Substitutions in a minibinder against a phage tail protein

The target was a phage tail protein from the Citrobacter freundii complex.

Target sequence: MAGPSTINSNLFKGALLQYYYERRADSEIGGKQFKLAKAAFGTSSLVTQNATSGGGWRISDIPPDFKLGNLNNKFATVNLTLSTTGSTINVTANLTDQDLADSSPHDFNTLVLLDSDDQACAVLCCQQDTLFKGKSFTAYMTIEQKVI

Starting binder sequence: QIIEERFTVIIRTNVFSEYADRFQRALERLEGEEEDDDEYTTYSFRRYGGDDDDEDDDEYEFTYTRTIRRRIDDQ

In silico complex, binder last:
């Protein structure tokens, strides 16, 4: 039975990574095409189980230099659906049964957005749970930058 | 000038069912937490499928928004 302290104020943490900003800048001056491409699902050491206070999971701050190699036990990769609305970038990662290689339960606490070069652009960390066939997970993400 | 960037994630899933009630209670407690004016996070939560006594059909929608503001006035 879960106690009230098992879910703390950090239910999710997300960050755009340093690589994303560097690629966005480079592409703006005519560098290599920068295109978000995939989402990878797994776990990371950023999400650790609390040993006390009835369990739950602590989510560490996401380092700006997080890399795909920091994603452990990658069990699925999905292609992204991409569009823009004005200056907003819309990204959808939809995990379905067809994306899971088997019926085994897979620990999940970390999603990584990748560009076409398999470099990490964004990270989402969450309280750990299990994904398996019959369960669905869709992340719709938006990125917008404006001057105030 | 201030540059504001927003990264919003909306998650729709039938995972996390055991956390649904705990998530709602956690959201209610976040009102008392202080956040930096230049970097802050907002959450919301919605549960679907409540007409049916069979909770294994429920779906959840979590919204997470991180907002970061940076000054460029000194450029």
């Amino acid at each position: 039975m879960a106690g009230p302290s098992t879910i703390n104020s950090n239910l999710f943490k997300g960050a755009l990574l340093q690589y994303y900003y560097e690629r966005r800048a480079d592409s703006e001056i005519g560098g290599k095409q920068f295109k978000l491409a995939k989402a990878a699902f797994g776990t990371s050491s950023l999400v650790t189980q609390n040993a006390t206070s009835g369990g739950g999971w602590r989510i560490s701050d996401i380092p700006p230099d997080f890399k795909l190699g920091n994603l452990n036990n990658k069990f699925a990769t999905v292609n992204l659906t991409l569009s823009t609305t004005g200056s907003t970038i819309n990204v959808t990662a939809n995990l379905t049964d067809q994306d899971l290689a088997d019926s085994s339960p897979h620990d999940f606490n970390t999603l990584v957005l990748l560009d076409s070069d398999d470099q990490a652009c964004a990270v989402l960390c969450c309280q750990q749970d299990t994904l398996f066939k019959g369960k669905s997970f869709t992340a719709y993400m938006t990125i917008e930058q404006k001057v105030i | 000038q201030i540059i504001e960037e927003r990264f919003t994630v909306i998650i729709r899933t039938n995972v996390f069912s055991e956390y649904a009630d705990r998530f709602q209670r956690a959201l209610e407690r976040l009102e008392g937490e202080e956040e930096d004016d230049d970097e802050y996070t907002t959450y919301s939560f919605r549960r679907y499928g409540g007409d049916d006594d069979d909770e294994d059909d429920d779906e959840y929608e979590f919204t997470y928004t991180r907002t970061i503001r940076r000054r460029i006035d000194d450029q």

All structures and binding effects described here were computed rather than measured.

1. I to Y at position 2, with R to N at position 22, moved predicted binding in neither direction. Either residue at position 2, in the binder's first strand, lay against target I148 and shared a backbone hydrogen bond with it. Helix position 22 had no stable contact before or after. The starting design remained the template.

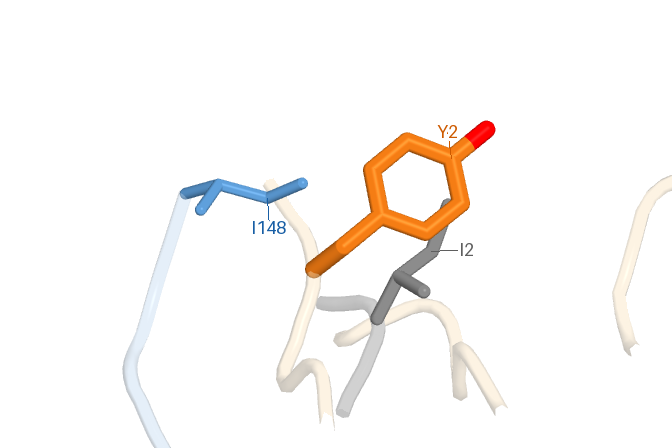
I to Y at position 2 beside target I148, with the old side chain gray, the new one orange and the target blue. These views use one predicted model apiece and draw its polar contacts as dashes; a bond that most other predictions lack is treated as absent in the text.

2. The variant with E to D at position 5 and E to I at position 33 was predicted to bind about as well as the template, which was kept. In the first strand, E5 had hydrogen-bonded to target Y21 and formed a salt bridge with R24. The shorter aspartate bonded to target Q145 instead, perhaps an even exchange. Position 33, in the second strand, made no lasting contact.

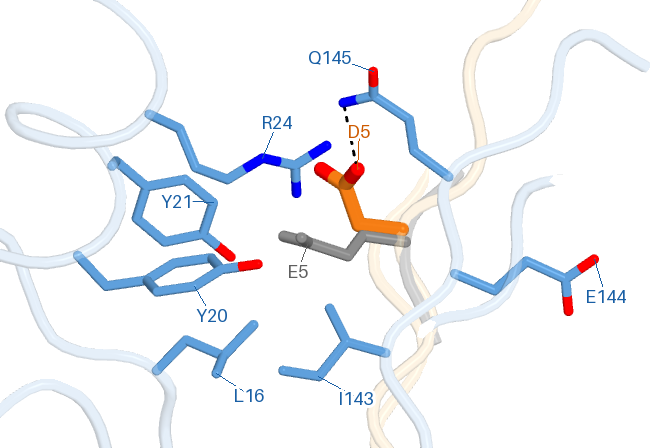
E to D at position 5, with target Y21, R24 and Q145.

3. With T to R at position 13, the binder was predicted to grip less tightly, and the substitution was dropped. T13, ending the first strand, had rested on target F137 and hydrogen-bonded to the backbone of S136. The variant could not be placed reliably on the target, so crowding by the long arginine was only a possible cause.

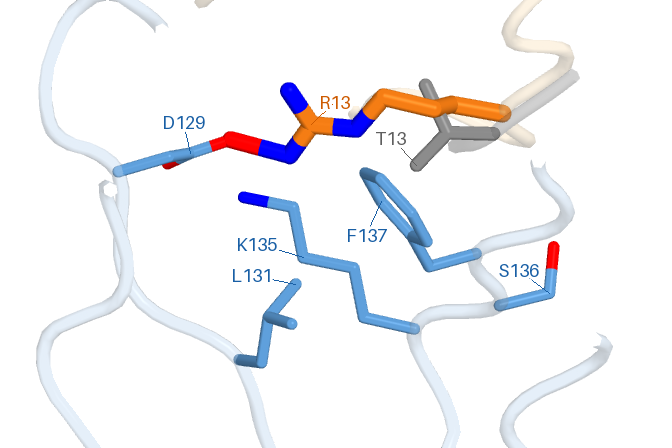
T to R at position 13, with target S136 and F137.

4. Q to I at position 1 and I to M at position 2 left predicted binding level and were not retained. At the start of the strand, I1 only grazed target V147, against which the glutamine had lain. M2 preserved both the contact and the backbone bond with target I148.

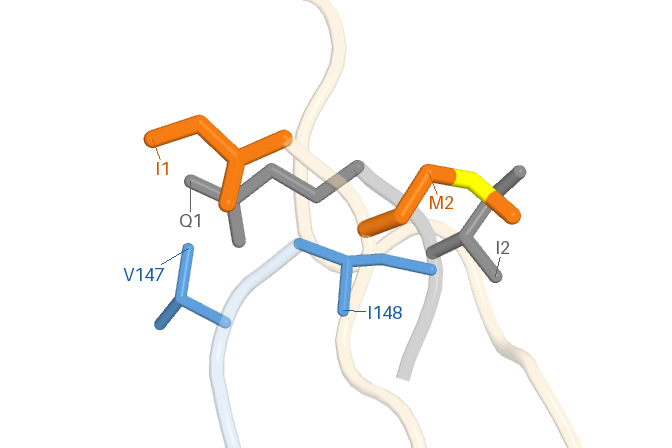
Q to I at position 1 and I to M at position 2, with target V147 and I148.

5. Against the template, R to Q at position 12 with R to M at position 22 gave similar computed binding and was not adopted. Q12 kept the strand's backbone bond to target T138 and added a hydrogen bond to Y140, while M22 reached target I7. These additions brought no evident benefit.

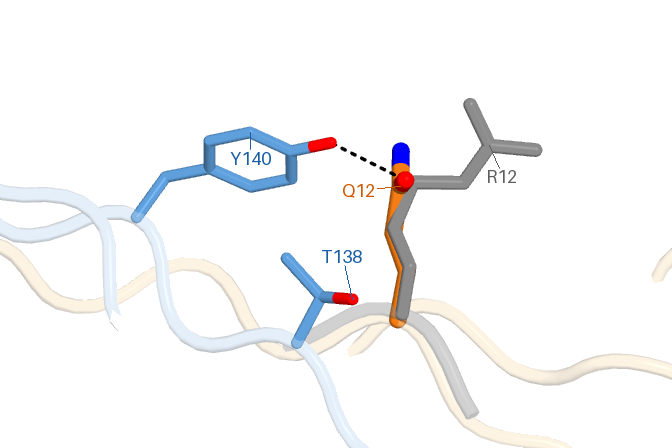
R to Q at position 12, with target T138 and Y140.

6. The form with N to Y at position 14 and V to M at position 15 had a looser predicted grip and was discarded. In this binder loop, N14 had bonded to the backbone of target G134 and S136, and V15 had touched target D129, L131 and K135. No dependable model of the complex emerged, and neither substitution could be singled out.

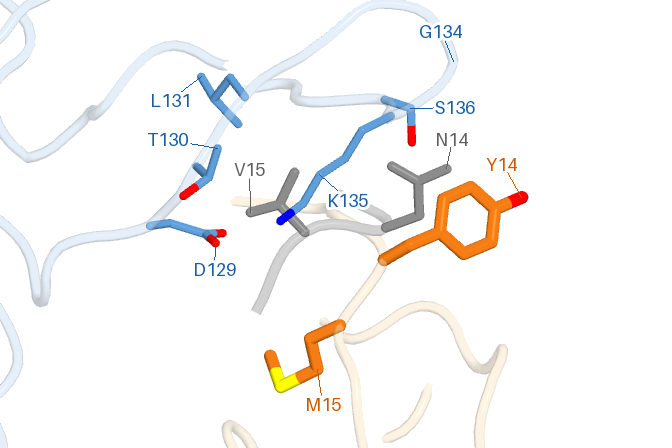
N to Y at position 14 and V to M at position 15, with target L131, K135 and S136.

7. Y to W at position 43 produced no clear shift in predicted binding, and tyrosine stayed. From the third strand, Y43 had covered target L11 and F12 and bonded to the backbone of S9 and F12. Tryptophan kept only the L11 contact, while binder Y19 gained one with target W57. The hydroxyl's bonds thus appeared dispensable or readily offset.

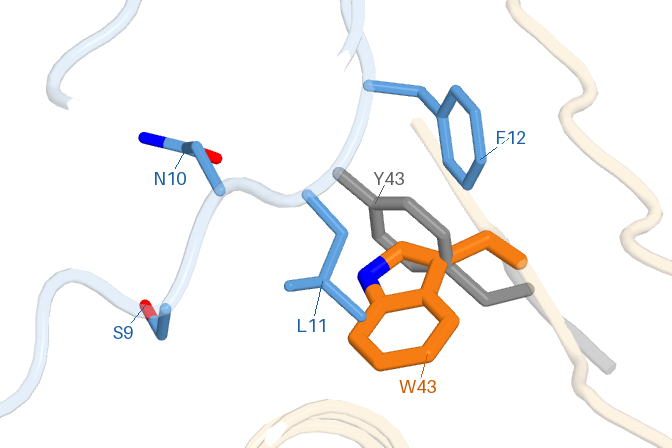
Y to W at position 43, with target S9, L11 and F12.

8. The variant with I to V at position 10 roughly matched the template in predicted affinity and did not replace it. Valine, also a branched residue suited to strands, kept the backbone bond and the contact with target Y140, suggesting that isoleucine's extra carbon contributed little.

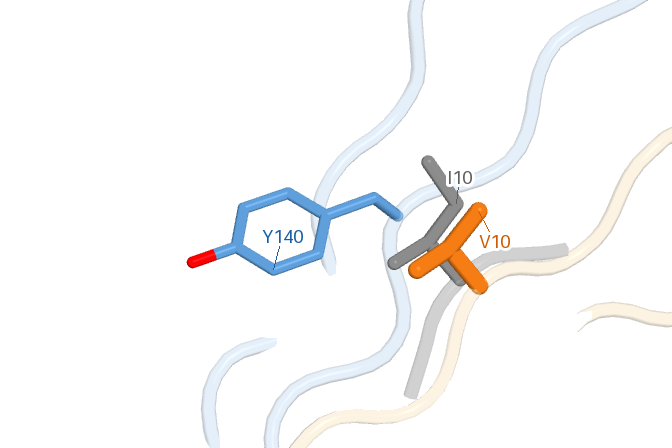
I to V at position 10, with target Y140.

9. With E to H at position 5, the binder was expected to hold about as tightly, and the template stood. Histidine gave up the links to target Y21 and R24 and merely brushed E144 and Q145. As in variant 2, the salt bridge seemed to matter little.

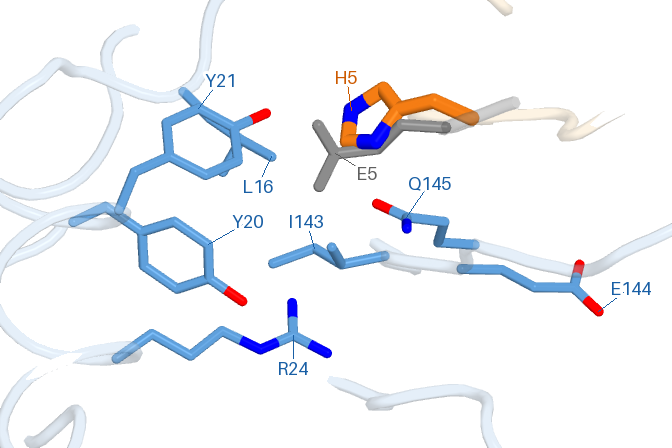
E to H at position 5, with target Y21, R24, E144 and Q145.

10. E to D at position 5 with V to Q at position 15 moved predicted binding upward, and this variant became the template. D5 again bonded to target Q145. Binder Q15 kept valine's contacts with target L131 and K135 and added hydrogen bonds to the backbone of F132 and S136, which a hydrocarbon side chain cannot make. Since D5 had appeared in the neutral variant 2, glutamine was the likelier contributor, although it was never tested alone.

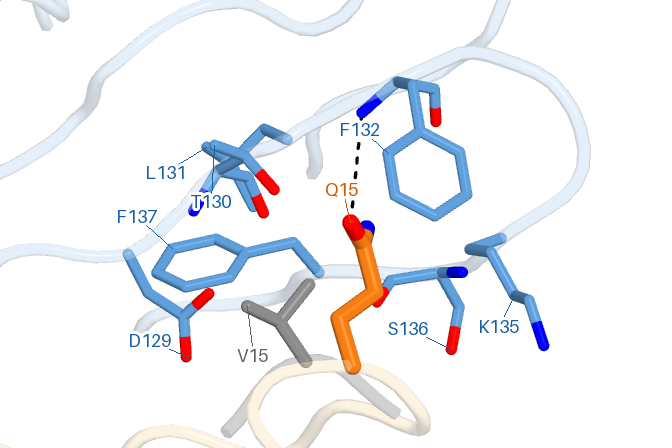
V to Q at position 15, with target L131, F132, K135 and S136.

11. Compared with the new template, E to D at position 4 gave about the same predicted binding and was not kept. The shorter side chain lost contact with target K146, but the strand's backbone bond to it and the contact with I148 persisted. Binder R6 also no longer lay near the like-charged K146, possibly compensating.

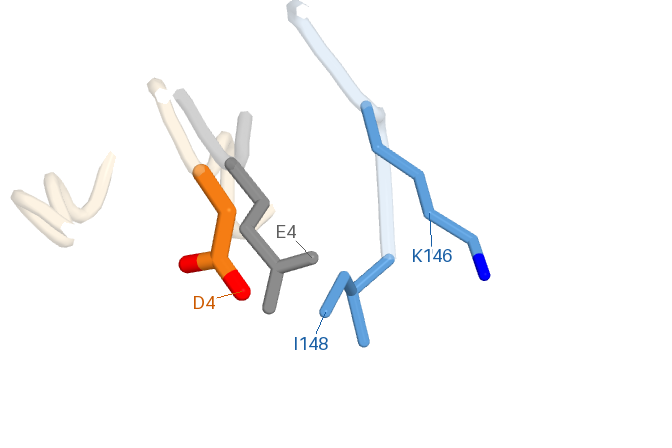
E to D at position 4, with target K146 and I148.

12. The form with Y to F at position 19 was predicted to grip more tightly and became the template. In the helix, tyrosine had contacted only target D129. Phenylalanine also reached target F12, C126 and Q127, and the backbones of binder E18 and F19 hydrogen-bonded to D129. Removing the hydroxyl probably let the ring settle into a partly nonpolar site.

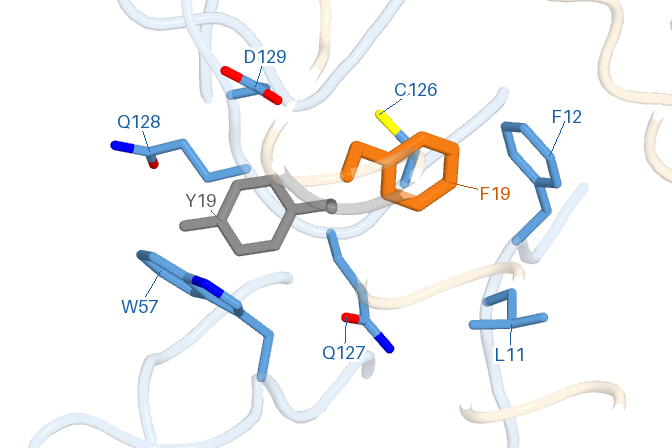
Y to F at position 19, with target F12, C126, Q127 and D129.

13. V to F at position 9 with I to Y at position 11 sent predicted binding sharply downward and was rejected. F9 retained target L124 and M141 and added G14. Y11 retained target F12 and F137, lost A139 and bonded to D129, while binder E18 lost its bond to D129 and F16 left target C126. The rings may have overfilled the strand's hydrophobic face, though their effects were not separated.

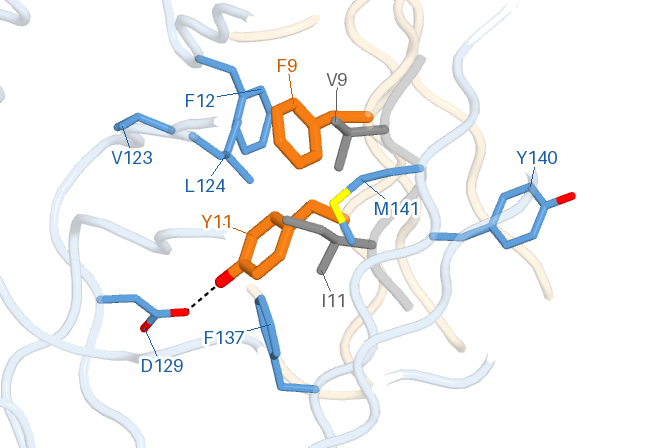
V to F at position 9 and I to Y at position 11, with target F12, L124, F137 and M141.

14. The variant with R to M at position 12 and R to H at position 22 was predicted to bind far more weakly than the template and was dropped. M12 preserved arginine's contacts. In this template, R22 touched target W57 and bonded to Q127 and the Q128 backbone, whereas histidine only rested against Q127. Binder Q15 also lost its bond to target F132. Both arginines had been replaced harmlessly in variant 5, so the cost may have depended on the template or the particular replacements.

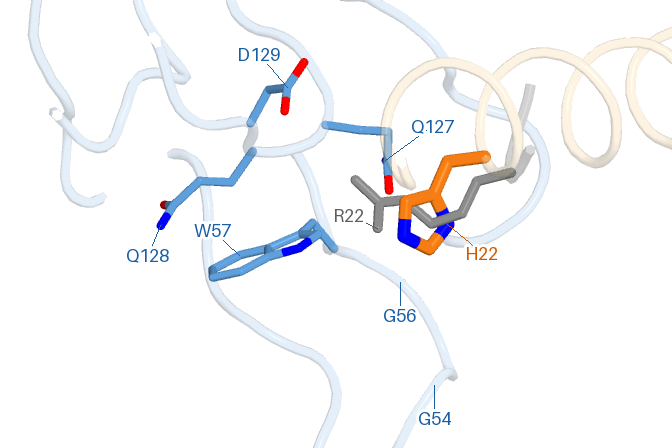
R to H at position 22, with target W57, Q127 and Q128.

15. With L to G at position 30 and D to E at position 36, the modelled grip tightened, and both entered the template. Glycine removed a loop contact with target S9, and position 36, in the second strand, had no stable contact either way. The contacts did not explain the gain.

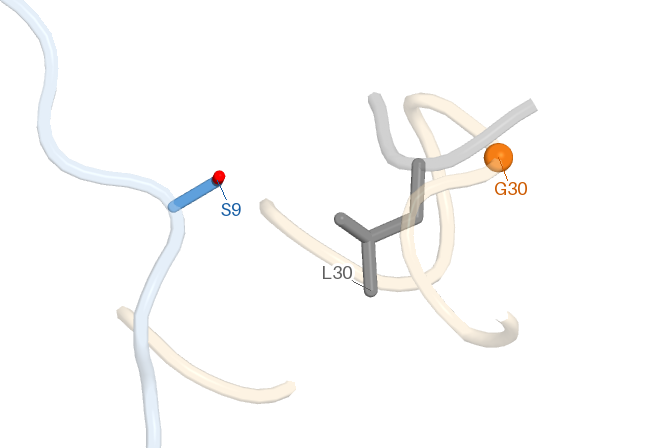
L to G at position 30, with target S9.

16. Y to F at position 64 shifted predicted binding downward, so tyrosine was retained. The ring, in the fourth strand, still lay over target F12, K13 and G14, but lost the L124 contact and the hydrogen bond to the G14 backbone. Unlike the hydroxyl at position 19, this one had a partner on the target and probably anchored the ring.

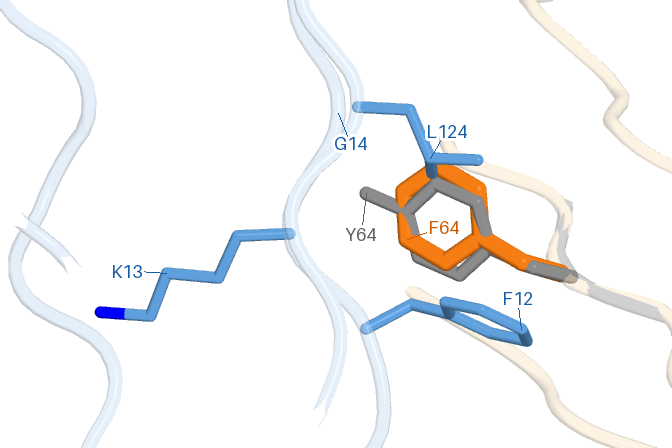
Y to F at position 64, with target F12, K13, G14 and L124.

17. Relative to the template, F to W at position 62 gave much weaker predicted binding and was discarded. Both rings met target F12 from the fourth strand, but with tryptophan, binder F16 lost target T130 and F19 lost its backbone bond to D129. The larger ring may have displaced the neighbouring aromatic residues.

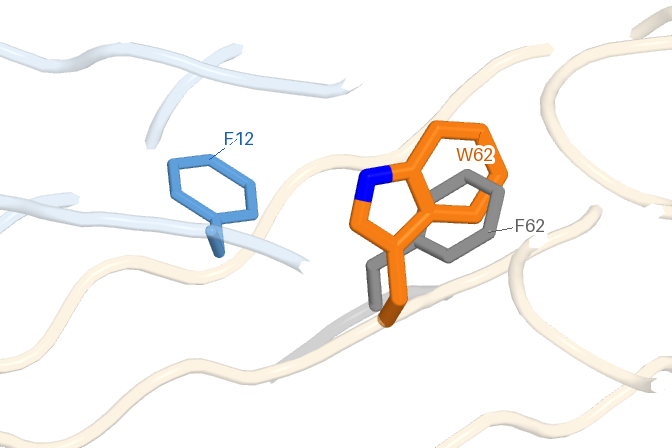
F to W at position 62, with target F12.

18. The form with S to Y at position 17 and E to L at position 31 was predicted to grip about as tightly and was not adopted. Helix position 17 stayed at the fringe of target D129. Loop residue L31 settled against target S9 and binder E34 reached target N8, while F16 lost target T130.

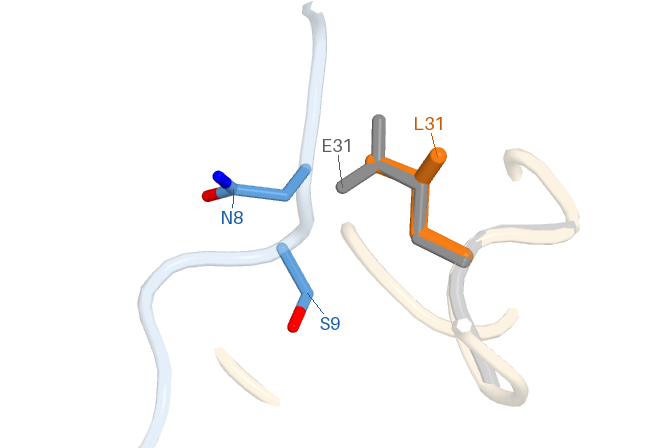
E to L at position 31, with target N8 and S9.

The best design was variant 15, which differed from the start by D5, Q15, F19, G30 and E36. It was predicted to bind far better than the starting design, through a confidently modelled interface.

Final binder sequence: QIIEDRFTVIIRTNQFSEFADRFQRALERGEGEEEEDDEYTTYSFRRYGGDDDDEDDDEYEFTYTRTIRRRIDDQ

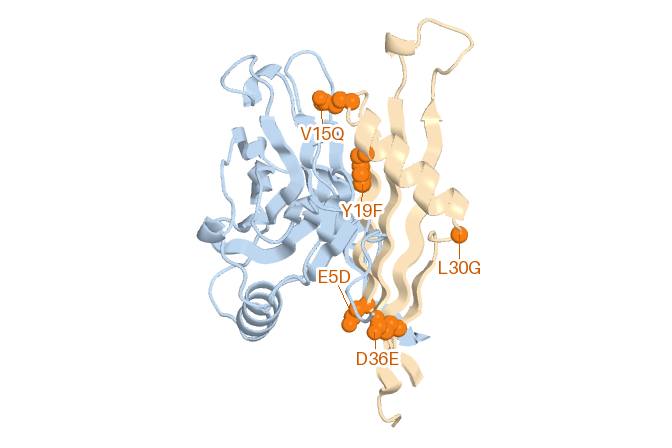
The final complex, with the target pale blue, the binder pale orange and the substituted side chains as orange spheres.

The predictions favored a binder whose first strand paired with the target strand from T138 to I148, through backbone bonds at the even positions from 2 to 12. Binder positions 1, 2, 4, 5 and 10 tolerated the substitutions tried. Compact hydrophobic residues at 9 and 11, facing target L124, M141, F12 and F137, were preferred to a pair of aromatics. Further along, the models favored threonine over arginine at 13, and asparagine and glutamine at 14 and 15, all three bonding to the target backbone.

Around target F12, the predictions favored closely fitted rings: phenylalanine at binder positions 19 and 62, and tyrosine at 64, where the hydroxyl reached target G14. Glycine at 30 with glutamate at 36 was also favored, for unclear reasons. The models argued against tryptophan at 62, removing the hydroxyl at 64, tyrosine with methionine at 14 and 15, and methionine with histidine at 12 and 22.